Scientist: What surface does this nanobody cover on its target, a metalloprotease from Actinomadura?

Colleague: A patch of strands, helices and loops, where aromatic and aliphatic side chains mix with charged ones. The structures are computed, and every effect on binding is an estimate that no experiment has tested.

Scientist: The target sequence is: MRRTGRRTSRGRRTAWGGDGAVKVTVVRSGGFAGIRRRGEADSATDPMLARLAGRVDLSSVPPPGRIPDQFVYEIDIDGRHATVGEAQLSGPLRELVHHVLATGQPGG

The starting nanobody, numbered sequentially rather than by an antibody scheme, is: EVQLVESGGGLVQAGGSLRLSCAASGSDVSKNNVGWYRQAPGKQRVVVASIDTLGIIDYSNSVKGRFTISRDNAKNTVYLQMNSLKPEDTAVYYCWLLDSGGVPYWGQGTQVTVSS

Co-folded model of the target and the binder:
Amino acid sequence: MRRTGRRTSRGRRTAWGGDGAVKVTVVRSGGFAGIRRRGEADSATDPMLARLAGRVDLSSVPPPGRIPDQFVYEIDIDGRHATVGEAQLSGPLRELVHHVLATGQPGG
Amino acid sequence: EVQLVESGGGLVQAGGSLRLSCAASGSDVSKNNVGWYRQAPGKQRVVVASIDTLGIIDYSNSVKGRFTISRDNAKNTVYLQMNSLKPEDTAVYYCWLLDSGGVPYWGQGTQVTVSS
């Protein structure tokens, strides 16, 4: 079933994208261990997700830096993407990433 | 400096159990990436189990259900409980720690030999 449309920066359309529905995907890769892990969560089945995601501002996430053996986390919140290194994973972003990887759907 | 000392290896029959210990100093096992890898003669090192900085535990497919990684933060020690051991588990086992700067450390290893 089609939900409301996606948020874009263009065009004339019905405003949406803040209706409380959110999907989050996290992929942890690299690291000394080399074990890739993926999680995904959807606020439709995950009652904590919208609150956790709402505290995160991906536009303020610093780039991961050049730390050769750290894990790297690729985060997607409703099509908005960021990449963060393990050394910079803190605060609300850390809580969201932990939640999605520990309790989210395996997806892959 | 960071030092890791592995112990608890030995000779055991297939189906048996061993518990490996890794005593750490100079860095905190509770806050860093830690784990175990093993190396059999003439083979590359293979990661067996890890705990990331979030506390998320992962195992290689070959040991899932048989091995359990844990840590005791008060003793600054990482453990590997190995059950249902198989001859293909024979290797030198190393614990590792990745500090906050991303620098890896490991000890001298402990030999595990599983006889059939």
């Amino acid at each position: 079933m089609r939900r409301t449309g996606r948020r874009t920066s263009r065009g004339r359309r019905t405003a949406w994208g803040g209706d409380g529905a959110v999907k989050v995907t996290v992929v942890r890769s690299g690291g000394f261990a080399g074990i890739r892990r993926r999680g995904e969560a959807d606020s439709a089945t995950d009652p904590m997700l919208a609150r956790l995601a709402g505290r995160v501002d991906l536009s303020s996430v610093p780039p991961p830096g050049r730390i050769p053996d750290q894990f790297v986390y690729e985060i997607d919140i409703d099509g908005r993407h960021a990449t963060v290194g393990e050394a910079q994973l803190s605060g609300p972003l850390r809580e969201l990433v932990h939640h999605v990887l520990a309790t989210g759907q395996p997806g892959g | 400096e960071v030092q890791l000392v592995e112990s608890g290896g030995g000779l055991v029959q297939a189906g048996g159990s061993l518990r490996l210990s890794c005593a750490a100093s100079g860095s905190d096992v509770s806050k860093n990436n830690v784990g175990w890898y093993r190396q059999a003669p003439g083979k590359q090192r293979v990661v067996v189990a890890s705990i990331d900085t979030l506390g998320i535990i992962d195992y290689s497919n070959s040991v899932k259900g048989r091995f359990t990684i844990s840590r005791d933060n008060a003793k600054n020690t990482v453990y590997l409980q190995m059950n249902s051991l198989k001859p293909e588990d024979t290797a030198v086992y190393y614990c590792w720690l990745l500090d906050s700067g991303g620098v890896p450390y490991w000890g001298q290893g402990t030999q595990v030999t599983v006889s059939s």

Each variant is compared with the template, the best design so far. Take the binder mutation L54→H. This CDR2 leucine nestles among target Y73, L89, R94 and H98. Is predicted binding up, down or flat?

Colleague: Down, sharply. The variant has no reliable pose, so its contacts are unknown. A polar ring probably suits this largely greasy pocket poorly.

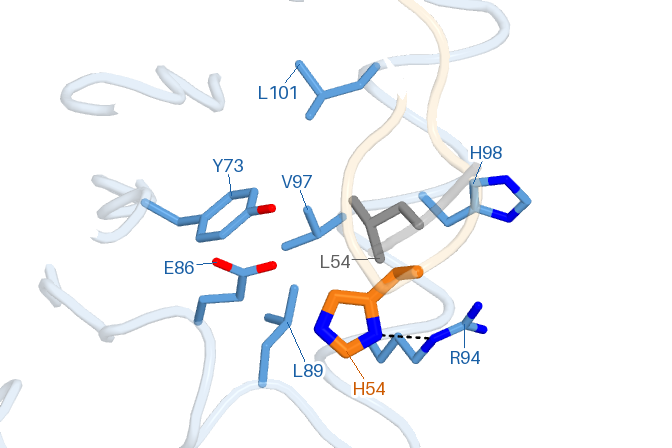
L54→H near target Y73, L89, R94 and H98, with the old side chain gray, the new one orange and target residues blue. Here and below, any dashes link polar atoms that lie close in one sampled model; a bond that most other predictions lack is treated as absent in the text.

Scientist: Binder T53, in CDR2, hydrogen-bonds to target E86 and has backbone hydrogen bonds with E86 and R94. G102, in CDR3, grazes target I67 and D69. Are T53→E and G102→R together bad news for predicted binding?

Colleague: Yes, very bad news, with no dependable placement. Glutamate could repel E86, but this variant cannot separate the two mutations.

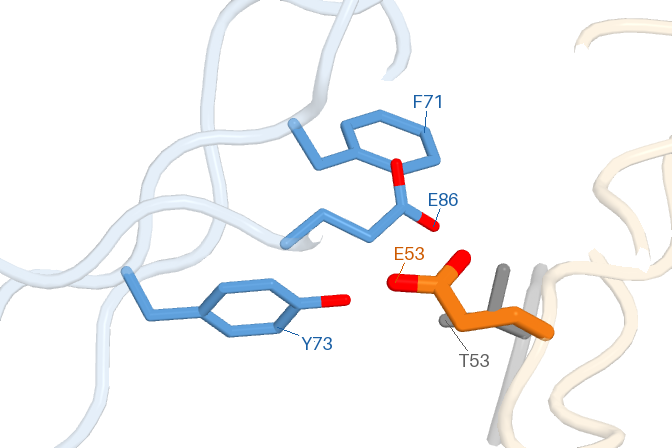
T53→E laid onto the template's pose, near target F71, Y73 and E86.

Scientist: Characterise the predicted outcome of L54→D, replacing the binder leucine that touches target Y73 and L89.

Colleague: Severely impaired binding, and no trustworthy pose. Although target R94 is nearby, burying a carboxylate among hydrophobic groups likely costs too much.

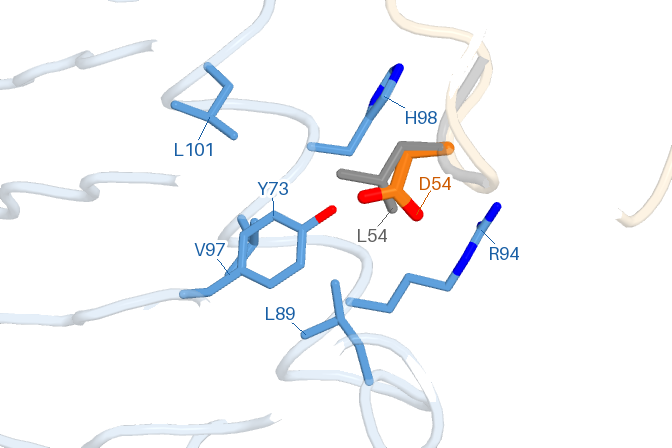
L54→D laid onto the template's pose, near target Y73, L89 and R94.

Scientist: Combine T53→R with L54→D, replacing both the binder's threonine at target E86 and its pocket leucine. Is that predicted to be a stronger binder?

Colleague: No, a far weaker one, with its position unresolved. L54→D does as much alone, so we learn little about the arginine.

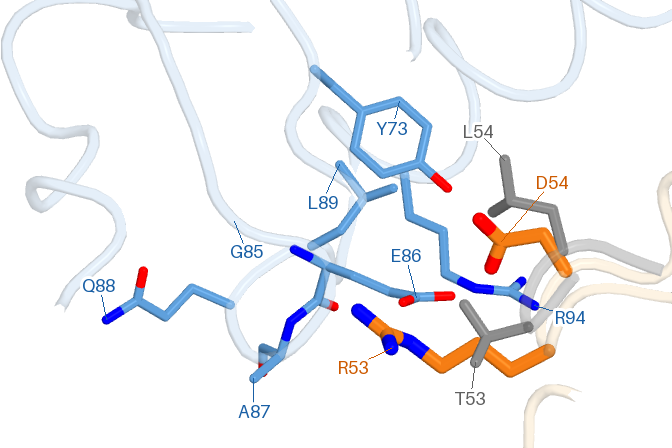
T53→R and L54→D laid onto the template's pose, near target Y73, E86, L89 and R94.

Scientist: L54→G removes the binder side chain lying against target Y73, L89, R94 and H98. Pick the word for its predicted binding: stronger or weaker?

Colleague: Weaker, by a lot. No convincing complex emerges. Glycine adds no charge or bulk, which suggests the pocket needs filling, though a looser loop may also matter.

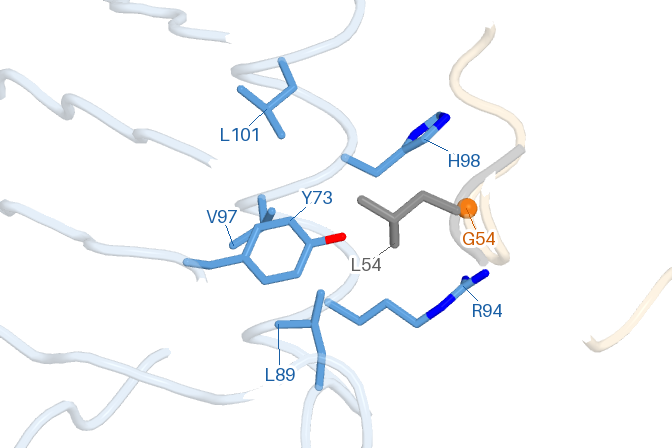
L54→G laid onto the template's pose, near target Y73, L89, V97 and H98.

Scientist: Binder D58, in CDR2, forms salt bridges with target R28 and R37 and touches I35. L98, in CDR3, rests against target D69. With D58→Q and L98→Y, would you expect a stronger or weaker binder?

Colleague: Much weaker in the prediction, and the pose is uncertain. Glutamine lacks the charge that complements those arginines, but the larger tyrosine could share the blame.

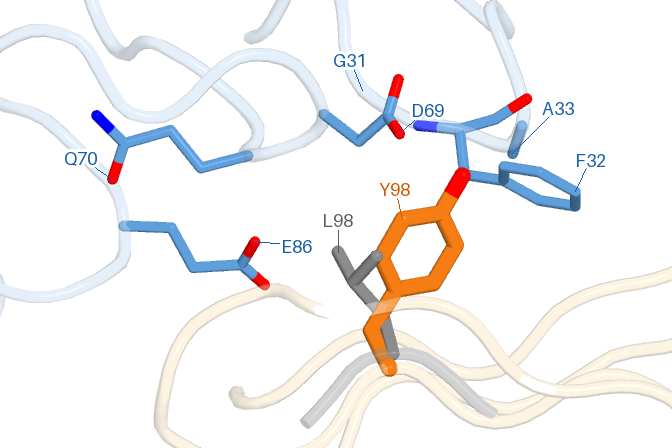
L98→Y laid onto the template's pose, near target F32, D69 and Q70.

Scientist: Now T53→N alone, at the binder threonine hydrogen-bonded to target E86. Predicted binding: up, down or flat?

Colleague: Far down, without a credible pose. Asparagine can also donate hydrogen bonds, so polarity seems insufficient. Threonine's compact, branched shape may matter, which would also fit the glutamate and arginine variants.

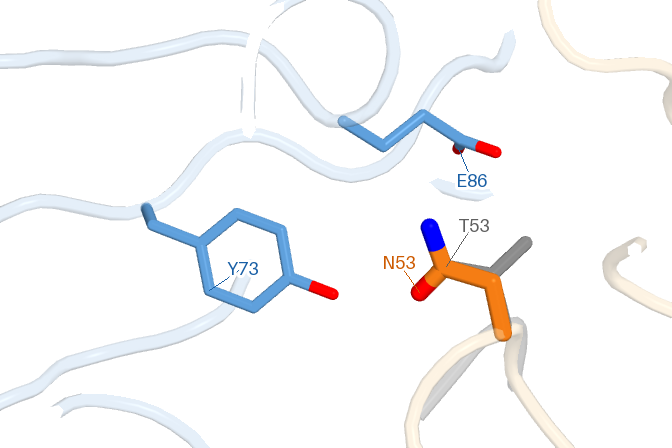
T53→N near target Y73 and E86.

Scientist: D58→Y and L98→V replace the binder's partner for target R28 and R37 and its contact with D69. Is that bad news for modelled binding?

Colleague: Yes, seriously bad, and the binder cannot be placed reliably. Losing the negative charge is again a plausible cause, though valine might also fall short of D69.

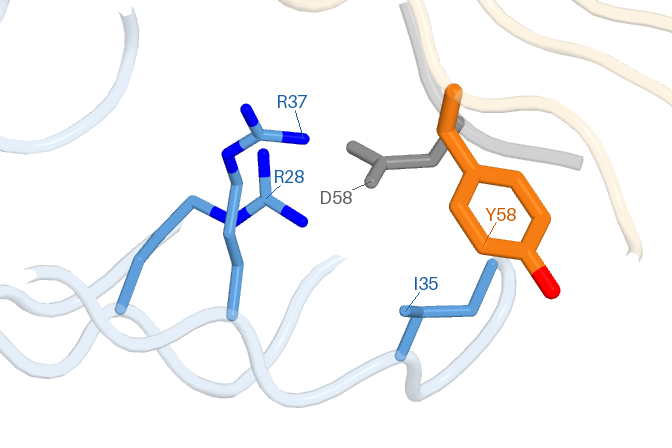
D58→Y near target R28, I35 and R37.

Scientist: Binder W96, in CDR3, lies against target F32 and A33, while D58 pairs with the arginines. Characterise the predicted outcome of D58→Q with W96→E.

Colleague: Greatly impaired binding, with no settled pose. The variant gives up salt bridges and puts a charge beside a hydrophobic loop. Either could be enough.

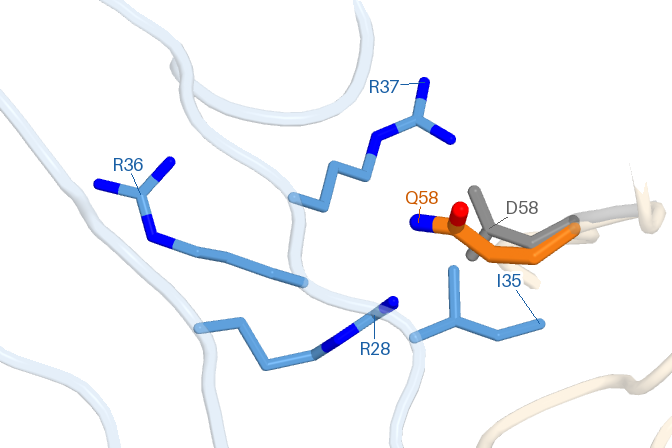
D58→Q laid onto the template's pose, near target R28, I35 and R37.

Scientist: L54→V keeps the binder hydrophobic where leucine meets target Y73, L89, R94 and H98. Is it predicted to bind more strongly?

Colleague: No, far more weakly, and its placement is doubtful. Valine is shorter and branches nearer the backbone. Taken with histidine, aspartate and glycine, this suggests the pocket needs leucine's reach and shape as well as its greasiness.

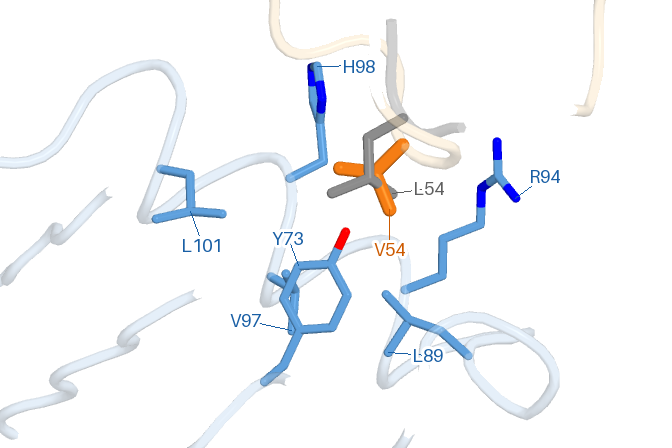
L54→V near target Y73, L89, V97 and H98.

Scientist: Consider D58→N with G102→N, changing the binder aspartate at target R28 and R37 and the glycine skimming I67 and D69. Stronger or weaker, as modelled?

Colleague: Considerably weaker, with no pose to rely on. Asparagine nearly matches aspartate's shape, which points toward charge, although the glycine mutation clouds that inference.

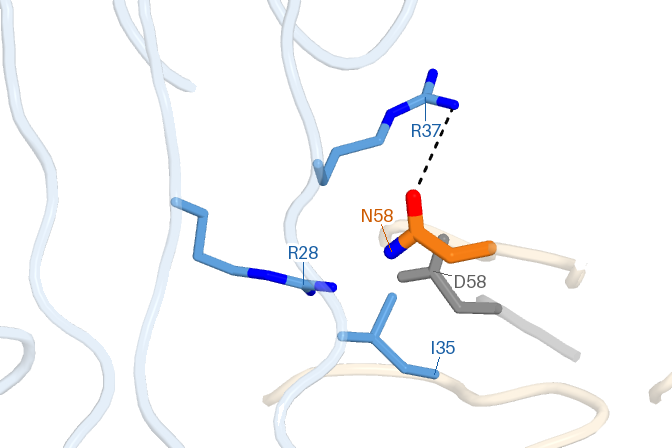
D58→N near target R28, I35 and R37.

Scientist: Binder D52, in CDR2, makes a salt bridge with target R28 and touches F71. G102 sits at the edge of target I67 and D69. Would you expect a stronger or weaker binder from D52→P plus G102→Y?

Colleague: The prediction is far weaker, and no clear binding mode appears. Proline removes the charge and could distort CDR2, but tyrosine's share is unknown.

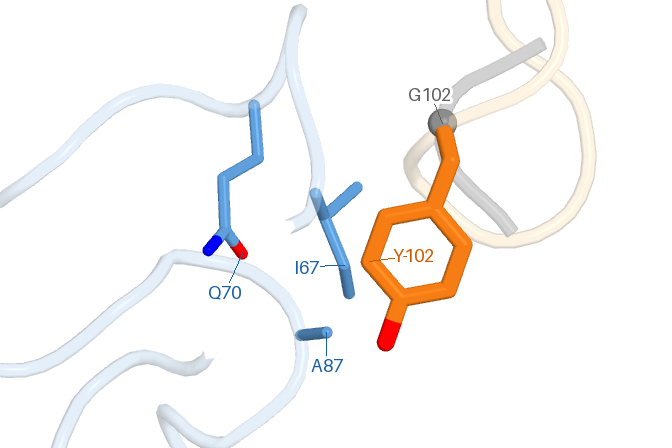
G102→Y laid onto the template's pose, near target I67, Q70 and A87.

Scientist: Binder S50, in CDR2, only brushes target A33 and I35, and P104, in CDR3, contacts target F32. After S50→V and P104→L, is predicted binding up, down or flat?

Colleague: Up, by a large margin. V50 sits against A33, and L104 keeps the F32 contact. Binder S100 gains a backbone hydrogen bond to target Q70, and D58 fits closer to target R37, while T53 loses its backbone bond to E86. Better hydrophobic cover of the F32 and A33 loop is a likely reason, though neither mutation can be credited alone. Both carry forward into the new template.

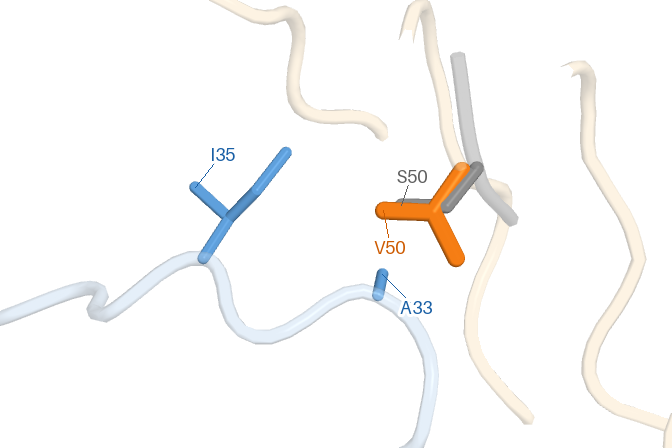
S50→V near target A33 and I35.

Scientist: On that template, is D52→N bad news for predicted binding? This is the binder aspartate paired with target R28, beside F71.

Colleague: Yes, very bad, leaving no dependable pose. This lone mutation keeps the size and removes the charge, so the salt bridge probably matters, as the proline variant also allows.

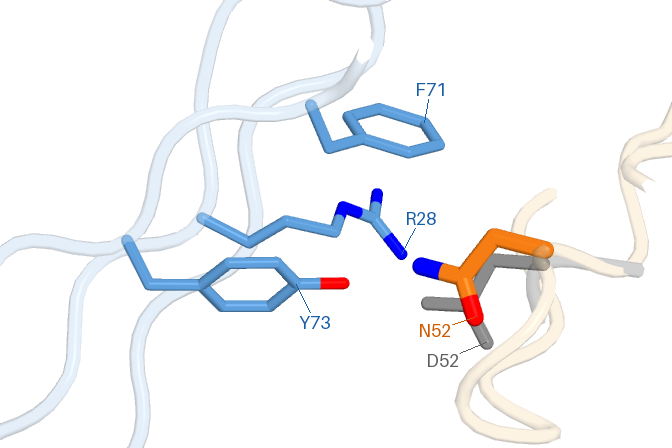
D52→N laid onto the template's pose, near target R28, F71 and Y73.

Scientist: Binder D58 engages target R28, R37 and I35, and S100, in CDR3, has that backbone bond to Q70. Characterise the predicted outcome of D58→S with S100→T.

Colleague: Heavily impaired binding. T100 keeps the backbone bond, but S58 offers only a hydrogen bond to R28 in place of the salt bridges. Binder Y37 also loses a hydrogen bond to the target F32 backbone, and binder I56 loses contact with target H98. The missing charge is the likeliest cause, shared by every variant at 58, though each carries a second mutation.

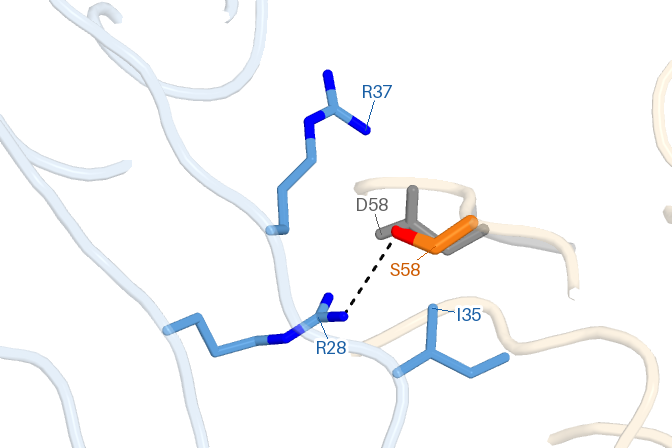
D58→S near target R28, I35 and R37.

Scientist: In this template, binder G102 lightly skims target I67 and P68. Is G102→R alone predicted to give a stronger binder?

Colleague: Yes, stronger, and it becomes the template. R102 lies against I67, probably using its long aliphatic stem, with no salt bridge evident. Binder N33, R45 and V50 gain contact with target E86, F32 and F71 respectively. Meanwhile T53 lets go of E86, and Y37 loses its bond to the F32 backbone, so the gain may reflect a wider adjustment. It also casts suspicion on T53→E in the earlier pairing, though the template differs.

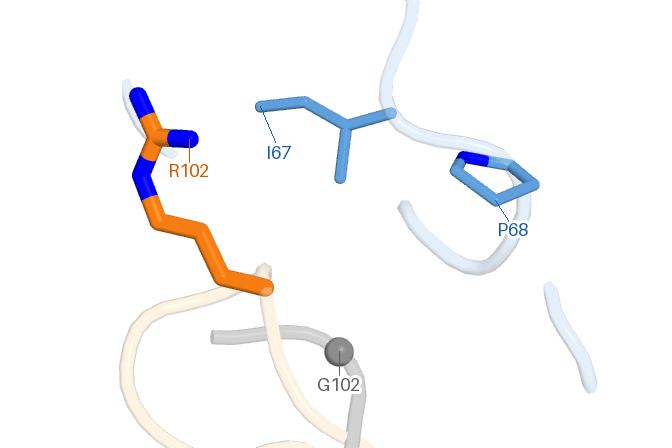
G102→R near target I67 and P68.

Scientist: Binder N33, in CDR1, touches target F71 and E86 and hydrogen-bonds to E86. Which word fits the predicted binding of N33→L: stronger or weaker?

Colleague: Weaker, markedly. L33 still meets F71 but loses both the contact and the hydrogen bond with E86. With T53 already disengaged from it, that carboxylate is probably left short of a polar partner.

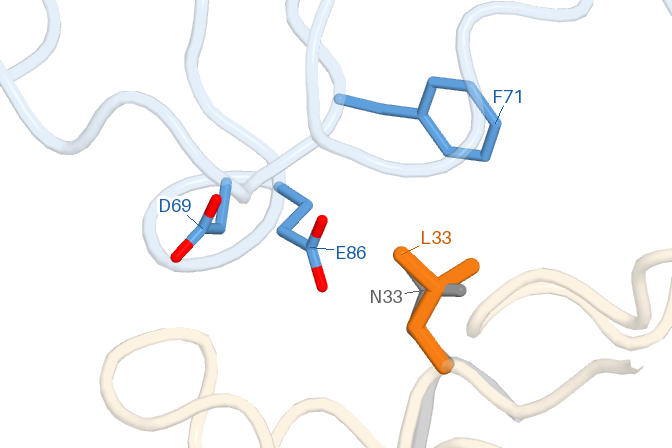
N33→L near target D69, F71 and E86.

Scientist: Binder D52 now hydrogen-bonds to target Y73 as well as meeting R28 and F71. Y59, also in CDR2, has only a glancing contact with target I35. Would you expect D52→T with Y59→N to bind more strongly or weakly?

Colleague: Far more weakly in the prediction, with no secure placement. Like proline and asparagine, threonine cannot make the salt bridge to R28. That is a plausible cause, although Y59→N may contribute.

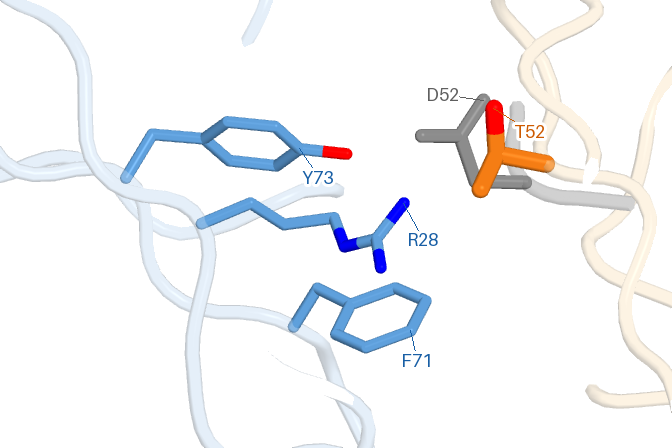
D52→T laid onto the template's pose, near target R28, F71 and Y73.

Scientist: Which design is best overall?

Colleague: The one carrying S50→V, G102→R and P104→L. Its modelled interface is confident, and it is predicted to bind far better than the start. Its sequence is: EVQLVESGGGLVQAGGSLRLSCAASGSDVSKNNVGWYRQAPGKQRVVVAVIDTLGIIDYSNSVKGRFTISRDNAKNTVYLQMNSLKPEDTAVYYCWLLDSGRVLYWGQGTQVTVSS

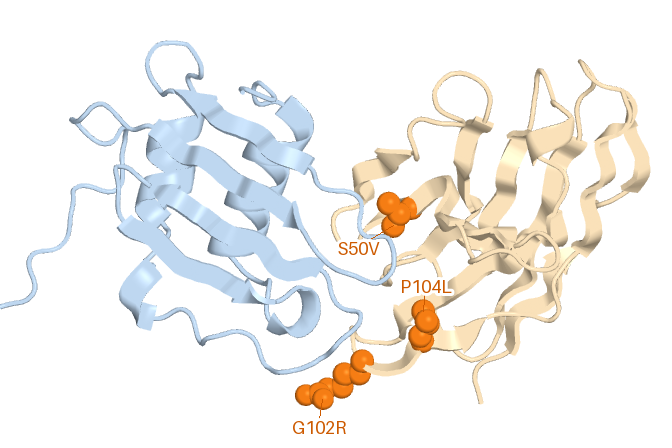
The final complex, with the target pale blue, the binder pale orange and side chains that differ from the start as orange spheres.

Scientist: So what does this target want from a binder?

Colleague: The predictions favor a closely fitted CDR2. That means leucine at 54 for the pocket of target Y73, L89, R94, V97 and H98, threonine at 53, and aspartates at 52 and 58 facing the target arginines, with the cleaner evidence at 52. In CDR1, they favor a hydrogen-bonding side chain such as asparagine at 33 for target E86.

Around target F32 and A33, they favor hydrophobic cover, supplied by binder V50 and L104 alongside Y37, V47 and W96. At the rim, binder arginine at 102 is favored over glycine beside target I67.

They argue against shrinking binder L54 or making it polar, enlarging T53, neutralising either aspartate, or putting a purely greasy side chain at 33. The predicted gains come from building up light peripheral contacts while keeping those anchors.